# Designing a nanobody against SoxS

A glutamate on a strand of SoxS, a regulatory protein from Rhodobacterales, offers a binder both a negative charge and a backbone to pair with. Helices and loops rich in aromatic and other nonpolar side chains surround it.

Target sequence: MLRSRRTLISHIAAIALAGSAGLASAQELTLFMVEQKGCIYCERWHAEVGDAYPKTSEGRAAPLRPIDLRADPPEGVTFARRAVFTPTFILVRDGAEIARLEGYPGEDFFWPLLAEMLTDAGAVLEPGG

Starting nanobody: QVQLQESGGGLVQPGGSLRLSCSASGSNFIFYNMGWYRQALGKQRELVANIISSGSTKYIDSVKGRFTISRDNAKNMVYLQMNSLKPEDTAVYFCNAKRLLIRASDDEYYYWGQGTQVTVSS

The predicted pose of the binder on its target:
């Protein structure tokens, strides 16, 4: 049995659950980064972009989620095609792939390409990212 | 759209070398991952080597150590240096360009040249 439930006790306020539901209404973009051990250009992306990424408008709009090349997509996530390059960046909205970047073309080209994908997906990007 | 033109094929004896070239026009080369494929008579087209826009390469096992793919992004050129050629390498060789940014709704995101024949025979 399973399940259940344990929730917080008290307070009956099952209310906490209602609050959580409200947070799910934001833009639900995730940028999957398909990588593998020994991937030199994955390491380069981490060195050149990785630390800055969560601090940018792009990174806030589409948080990064690493995934190994050989791993299945998470439950509820469907990629349009199998990834065969590392790094491959796959933009997912509501569990479905909408675009991908197959390869890392260097910092100077990564940002404009990512911004194009995000804008096509309806993200609003502020200056600074 | 990117347009590809291969050159450098020909007839060569076993053990010999050839260098294939592929020029790209119509778009900025940095936005493509490039590759060489080959198709022997009666067989399916197969990957030989690819090189992503940042320079990383991958080869099928049968050509590792003998073939080298390289790219010159400033000149929009891709090369395949083929050394120690064997009769089994006989095929039409195709240059391929695949867009880095691919939308799930895209129905066309890679492009082929017309091919260049490589024949290895004694």
């Amino acid at each position: 049995m399973l399940r259940s439930r344990r929730t917080l006790i008290s307070h009956i306020a099952a209310i906490a659950l209602a609050g959580s539901a409200g947070l799910a209404s934001a833009q639900e973009l995730t940028l999957f980064m398909v990588e593998q051990k020994g991937c030199i250009y994955c390491e380069r992306w981490h060195a050149e972009v990785g630390d800055a990424y969560p601090k940018t408008s792009e990174g806030r709009a589409a948080p990064l989620r690493p995934i190994d090349l050989r791993a299945d997509p998470p439950e509820g996530v469907t990629f349009a095609r199998r990834a065969v390059f590392t790094p491959t960046f796959i933009l997912v909205r509501d569990g479905a792939e909408i675009a991908r970047l197959e390869g890392y073309p260097g910092e100077d080209f990564f940002w404009p390409l990512l911004a194009e994908m995000l804008t096509d997906a309806g993200a609003v990007l502020e200056p600074g990212g | 759209q990117v347009q590809l033109q291969e050159s450098g094929g020909g007839l060569v004896q076993p053990g010999g070398s050839l260098r294939l070239s592929c020029s790209a026009s119509g778009s900025n080369f940095i936005f493509y991952n490039m590759g060489w494929y080959r198709q022997a008579l009666g067989k399916q087209r197969e990957l030989v080597a690819n090189i992503i826009s940042s320079g990383s390469t991958k080869y099928i096992d049968s050509v590792k150590g003998r073939f080298t793919i390289s790219r010159d992004n400033a000149k929009n050129m891709v090369y395949l240096q083929m050394n120690s050629l064997k009769p089994e390498d006989t095929a039409v060789y195709f240059c391929n360009a695949k867009r880095l940014l691919i939308r799930a709704s895209d129905d066309e995101y890679y492009y082929w040249g017309q091919g260049t024949q490589v024949t290895v025979s004694s």

Nothing here is measured: all structures and outcomes are computed predictions. Residues are numbered sequentially along each chain, not by an antibody scheme.

The glutamate is the target's Glu102. The binder's CDR3 runs along its strand, CDR1 rests on target Phe109 and Leu113, and CDR2 meets target Tyr41 and Phe85. Each variant is compared with the parent sequence, the best design so far.

## F31I+L101H+A104F

After F31I+L101H+A104F, does the binder attach better?

Prediction: No, far less well. In the parent sequence, binder Phe31 and Leu101 cover the target helix around Leu113, while binder Ala104 pairs its backbone with target Ile98. The variant cannot be placed reliably, so which edit does the harm is unclear.

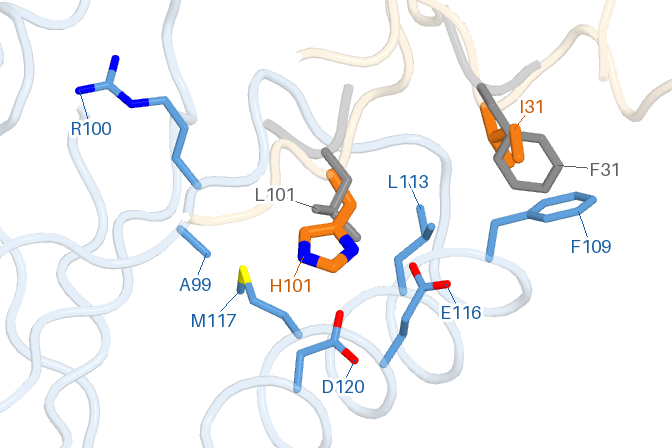
L101H and F31I near target Phe109, Leu113 and Met117, with old side chains gray, new ones orange and target residues blue. Here and below, any dashes link polar atoms that lie close in one sampled model; the text goes by what most predictions agree on, which may be fewer bonds.

## N50L+K98Y+Y109G

For binding, is N50L+K98Y+Y109G an upgrade or a downgrade?

Prediction: A large downgrade. The edits remove binder Lys98's salt bridge to target Glu102 and binder Tyr109's hydrogen bond to target Arg81. Binder Asn50 only grazes target Phe85 to begin with. No dependable pose emerges to separate their effects.

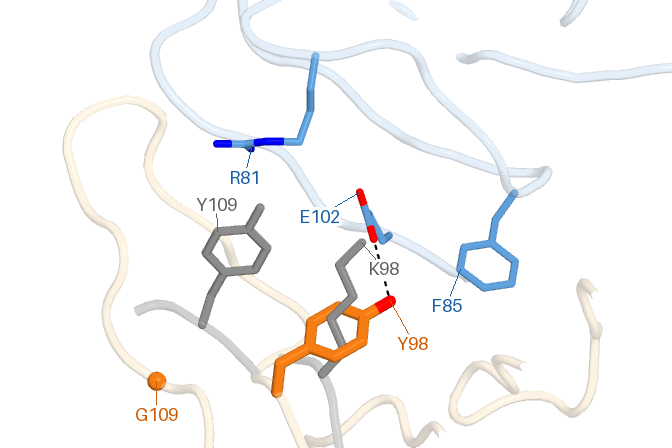
K98Y and Y109G near target Arg81, Phe85 and Glu102.

## I30Y+S54W+R103T

Is I30Y+S54W+R103T worse at binding than the parent sequence?

Prediction: Yes, it is worse. Binder Tyr30 keeps isoleucine's contact with target Phe109, and binder Trp54 extends to target Tyr104 and Pro105. But threonine cannot replace binder Arg103's salt bridges to target Glu116 and Asp120, a loss that may outweigh the extra packing.

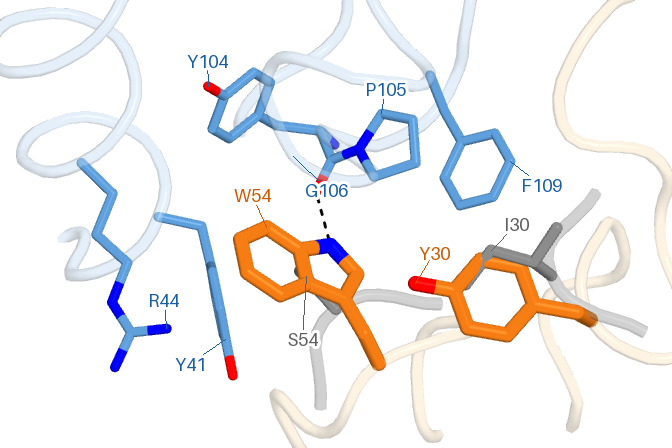
S54W and I30Y near target Tyr41, Tyr104, Pro105 and Phe109.

## L100P+A104P

Suppose someone swaps in L100P+A104P. Is that an upgrade?

Prediction: No, a downgrade. Binder Pro100 keeps a backbone bond to target Glu102, but its packing shifts from target Pro105 to Leu113. Binder Pro104, lacking an amide hydrogen, loses alanine's backbone bond to target Ile98, which probably frays the strand pairing.

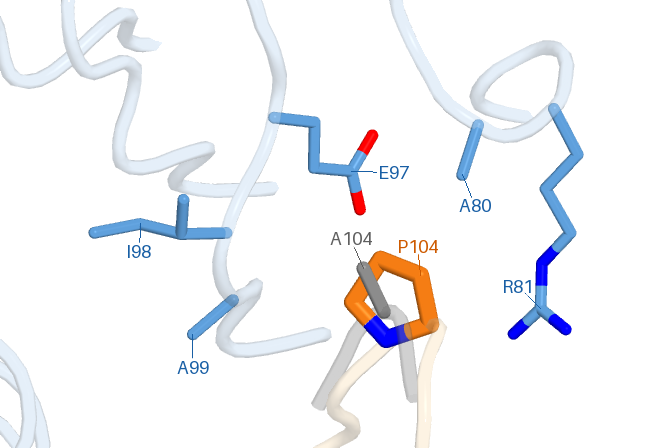
A104P near target Ala80, Glu97 and Ile98.

## N33A+R103L+Y110D

Would N33A+R103L+Y110D bind less well than the parent sequence?

Prediction: Yes, far less well. Binder Ala33 cannot make asparagine's hydrogen bond to the target's Glu102 backbone, and binder Leu103 forfeits the arginine's salt bridges. CDR2 also loses contact with target Tyr41 and Phe85. Binder position 110 has no lasting contact either way.

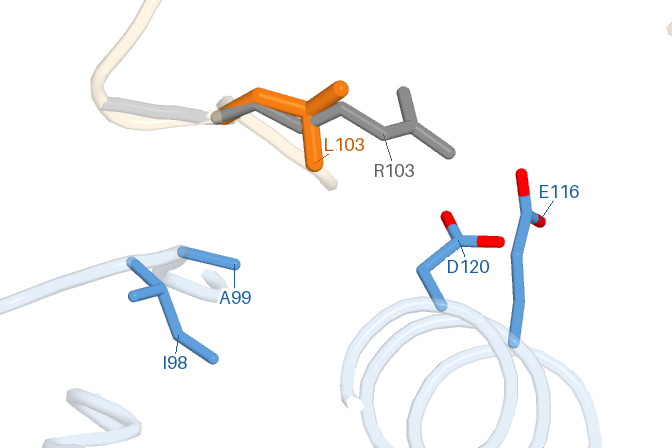
R103L near target Ile98, Glu116 and Asp120.

## N33L+S56P+L100P

Does N33L+S56P+L100P help the binder attach?

Prediction: No, it attaches less well. Binder Pro56 gains packing on target Tyr41 and Arg44 and a backbone bond to Tyr41, but binder Ser54 lets go of that ring. Binder Leu33 loses asparagine's hydrogen bond, and binder Pro100 again leaves target Pro105. The gains apparently fall short of the losses.

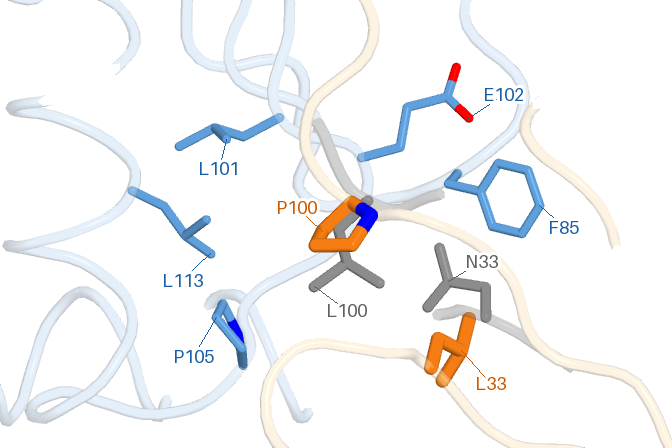
L100P and N33L near target Phe85, Glu102, Pro105 and Leu113.

## N50Y+L100R+I102W

Is N50Y+L100R+I102W a step up or down for binding?

Prediction: A long step down. All the new side chains are larger, and the binding pose becomes uncertain. Binder Leu100 and Ile102 pair their backbones with target Glu102 and Arg100 in the parent sequence, so crowding along that strand is a plausible cause.

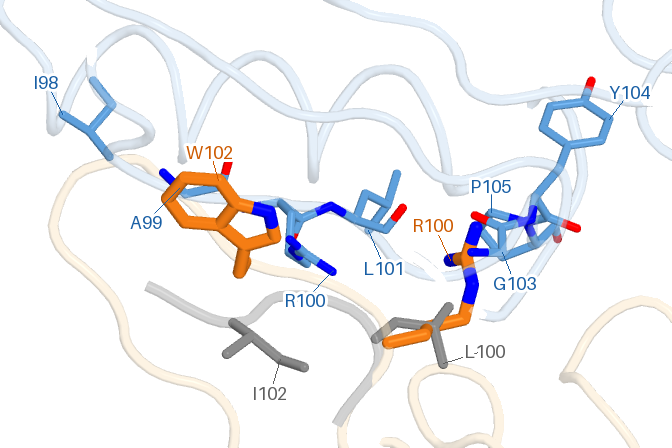
L100R and I102W near target Arg100, Leu101 and Pro105, with the variant laid onto the parent sequence's pose.

## F31Y+S56R+L100E

Is F31Y+S56R+L100E a poorer binder than the parent sequence?

Prediction: Yes, it is poorer. Binder Tyr31 preserves phenylalanine's packing, but the new charges look ill suited. Binder Arg56 reaches target Tyr41 close to the like-charged Arg44. Binder Glu100 lies against nonpolar target Pro105 and Leu113 and loses the backbone bond to target Glu102.

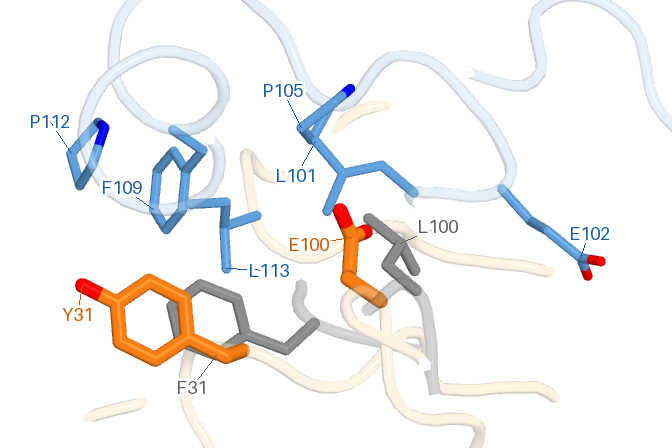
L100E and F31Y near target Glu102, Pro105, Phe109 and Leu113.

## N33L+L100V

Would swapping in N33L+L100V improve binding?

Prediction: No, it is a downgrade. Binder Val100 keeps its backbone bond and widens its packing from target Pro105 to Leu101 and Leu113. However, binder Leu33 gives up the hydrogen bond to target Glu102, and binder Ser54 slips off target Tyr41, so valine need not be at fault.

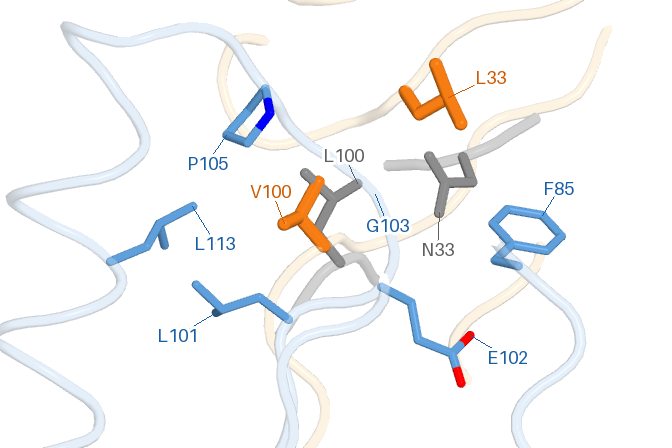
L100V and N33L near target Phe85, Leu101, Pro105 and Leu113.

## S53W+S56I+L100Q

Would S53W+S56I+L100Q hold the target less well?

Prediction: Yes, less well. Binder Trp53 and Ile56 replace lightly touching serines, packing near target Pro105 and on Tyr41, respectively. Binder Gln100 keeps its backbone bond but loses leucine's packing, perhaps because a polar side chain suits that greasy spot poorly.

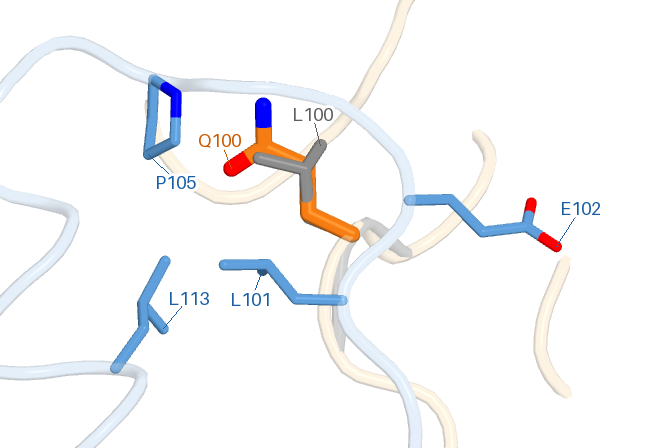
L100Q near target Leu101, Glu102, Pro105 and Leu113.

## F31W+R103L

With F31W+R103L, does the binder attach better?

Prediction: No, less well. Binder Trp31 still covers target Phe109 and Leu113. Binder Leu103 has no charge to offer target Glu116 and Asp120, making it the likelier cause, though CDR2 also loses contacts.

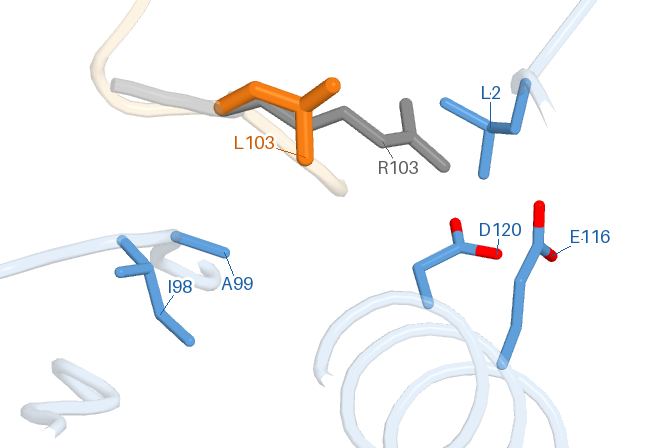
R103L near target Ala99, Glu116 and Asp120.

## G55Y+K98D

Is G55Y+K98D an upgrade or a downgrade?

Prediction: Neither, a sideways move. Where glycine merely brushes target Tyr41, binder Tyr55 packs on target Tyr104, Pro105 and Gly106 and hydrogen-bonds to Glu48. Binder Asp98 loses lysine's salt bridge to target Glu102. The effects may cancel, or that bridge may matter little.

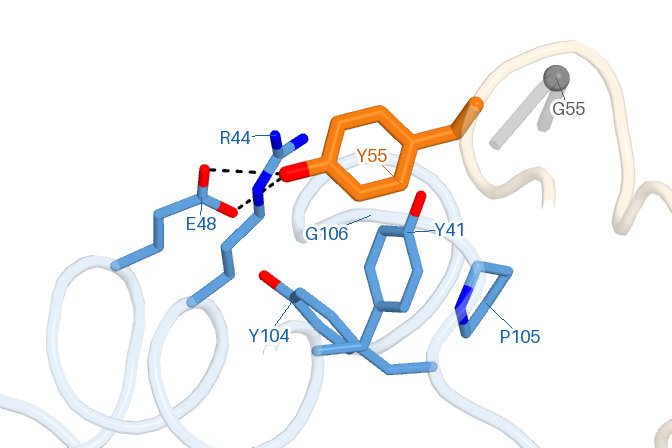
G55Y near target Glu48, Tyr104 and Pro105, with the old binder laid onto the new pose.

## G55W+S56Y+L100I

Is G55W+S56Y+L100I worse at binding than the parent sequence?

Prediction: No, it is better, and becomes the parent sequence. Binder Trp55 packs on target Tyr41 as binder Ser54 releases it, while binder Tyr56 just touches target Phe85. Binder Ile100 keeps its backbone bond and contacts target Leu101, Pro105 and Leu113. Valine makes the same contacts in a losing variant, so these alone do not explain the gain.

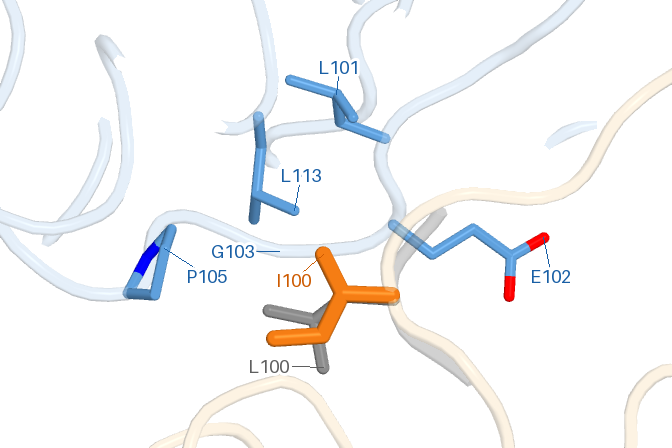
L100I near target Leu101, Glu102, Pro105 and Leu113.

## S54D+Y56F

Suppose S54D+Y56F goes in. Is that an upgrade?

Prediction: Yes, an upgrade, and both edits carry forward. Without the hydroxyl, binder Phe56 settles among target Tyr41, Phe85, Pro87, Gly103 and Tyr104. This packing probably helps, since binder position 54 makes no stable contact before or after. Binder Asn33 loses its hydrogen bond, which therefore seems dispensable here.

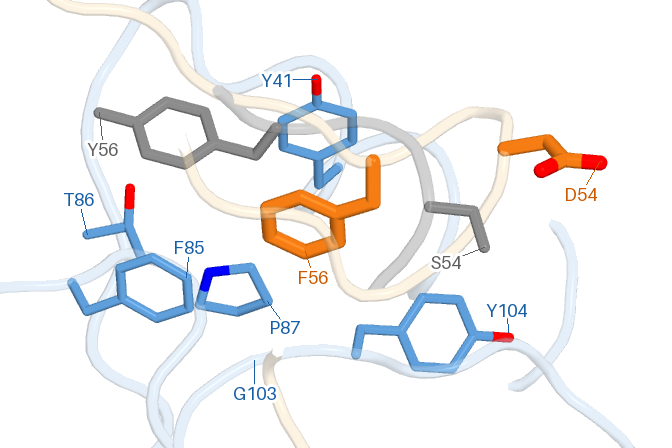
Y56F and S54D near target Tyr41, Phe85, Pro87 and Tyr104.

## I30G+F56Y+S105G

Would I30G+F56Y+S105G bind less well than the parent sequence?

Prediction: No, it would bind better, and all three edits are kept. Binder Tyr56 returns, now packing on target Tyr41 and hydrogen-bonding to the target's Thr86 backbone. Binder Gly30 gives up packing on target Phe109, while binder Phe31 gains target Pro112. Binder position 105 stays clear of the target. Tyrosine's worth at position 56 may depend on the surrounding loops.

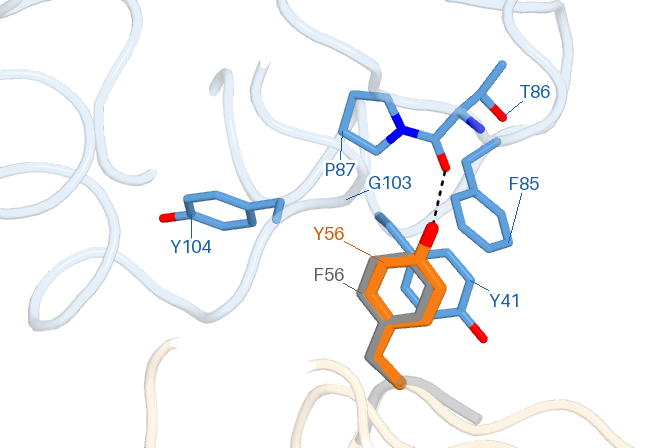
F56Y near target Tyr41, Phe85 and Thr86.

## W55G+I100Q+R103P

After W55G+I100Q+R103P, does the binder attach better?

Prediction: No, far less well. Binder Trp55 by now spans target Tyr41, Arg44, Tyr104, Pro105 and Gly106, and glycine abandons them all. Binder Gln100 loses target Leu101, binder Pro103 loses the salt bridges, and binder Tyr56 drops its hydrogen bond. Several losses probably add up.

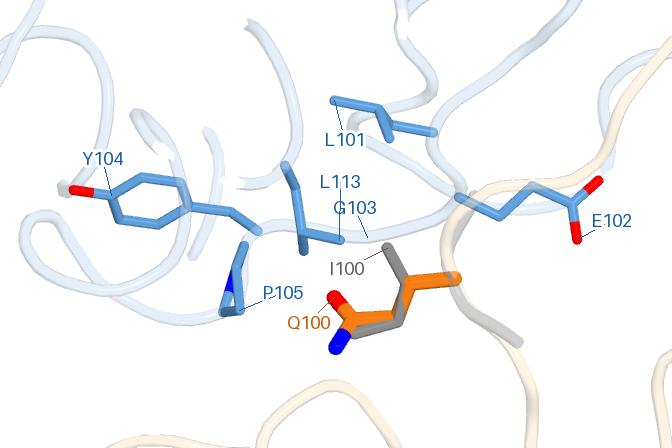
I100Q near target Leu101, Pro105 and Leu113.

## I30G+S54D+G55W+S56Y+L100I+S105G

Together, these edits give the best design, predicted to bind far better than the start and with a confidently modelled interface.

Final sequence: QVQLQESGGGLVQPGGSLRLSCSASGSNFGFYNMGWYRQALGKQRELVANIISDWYTKYIDSVKGRFTISRDNAKNMVYLQMNSLKPEDTAVYFCNAKRILIRAGDDEYYYWGQGTQVTVSS

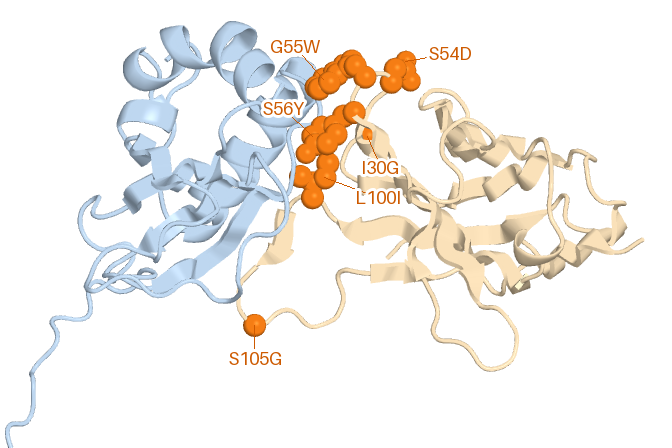
The final complex, with the target pale blue, the binder pale orange and side chains that differ from the start as orange spheres.

## What does SoxS want from a binder?

The predictions favor a CDR3 whose backbone at positions 100, 102 and 104 pairs with the target strand from Ile98 to Glu102. Binder position 100 suits a branched nonpolar side chain, isoleucine in the best design. Binder Phe31 and Leu101 cover the neighboring helix, and binder Arg103 supplies positive charge for target Glu116 and Asp120. Binder Lys98 pairs with target Glu102 but seems less essential.

In CDR2, they favor aromatic rings around target Tyr41: tryptophan at binder position 55, and tyrosine or phenylalanine at 56.

They disfavor replacing binder Arg103 with an uncharged residue, proline at binder positions 100 or 104, polar or charged side chains at 100, and positive charge beside target Arg44. Because every variant combines edits, these preferences remain inferences.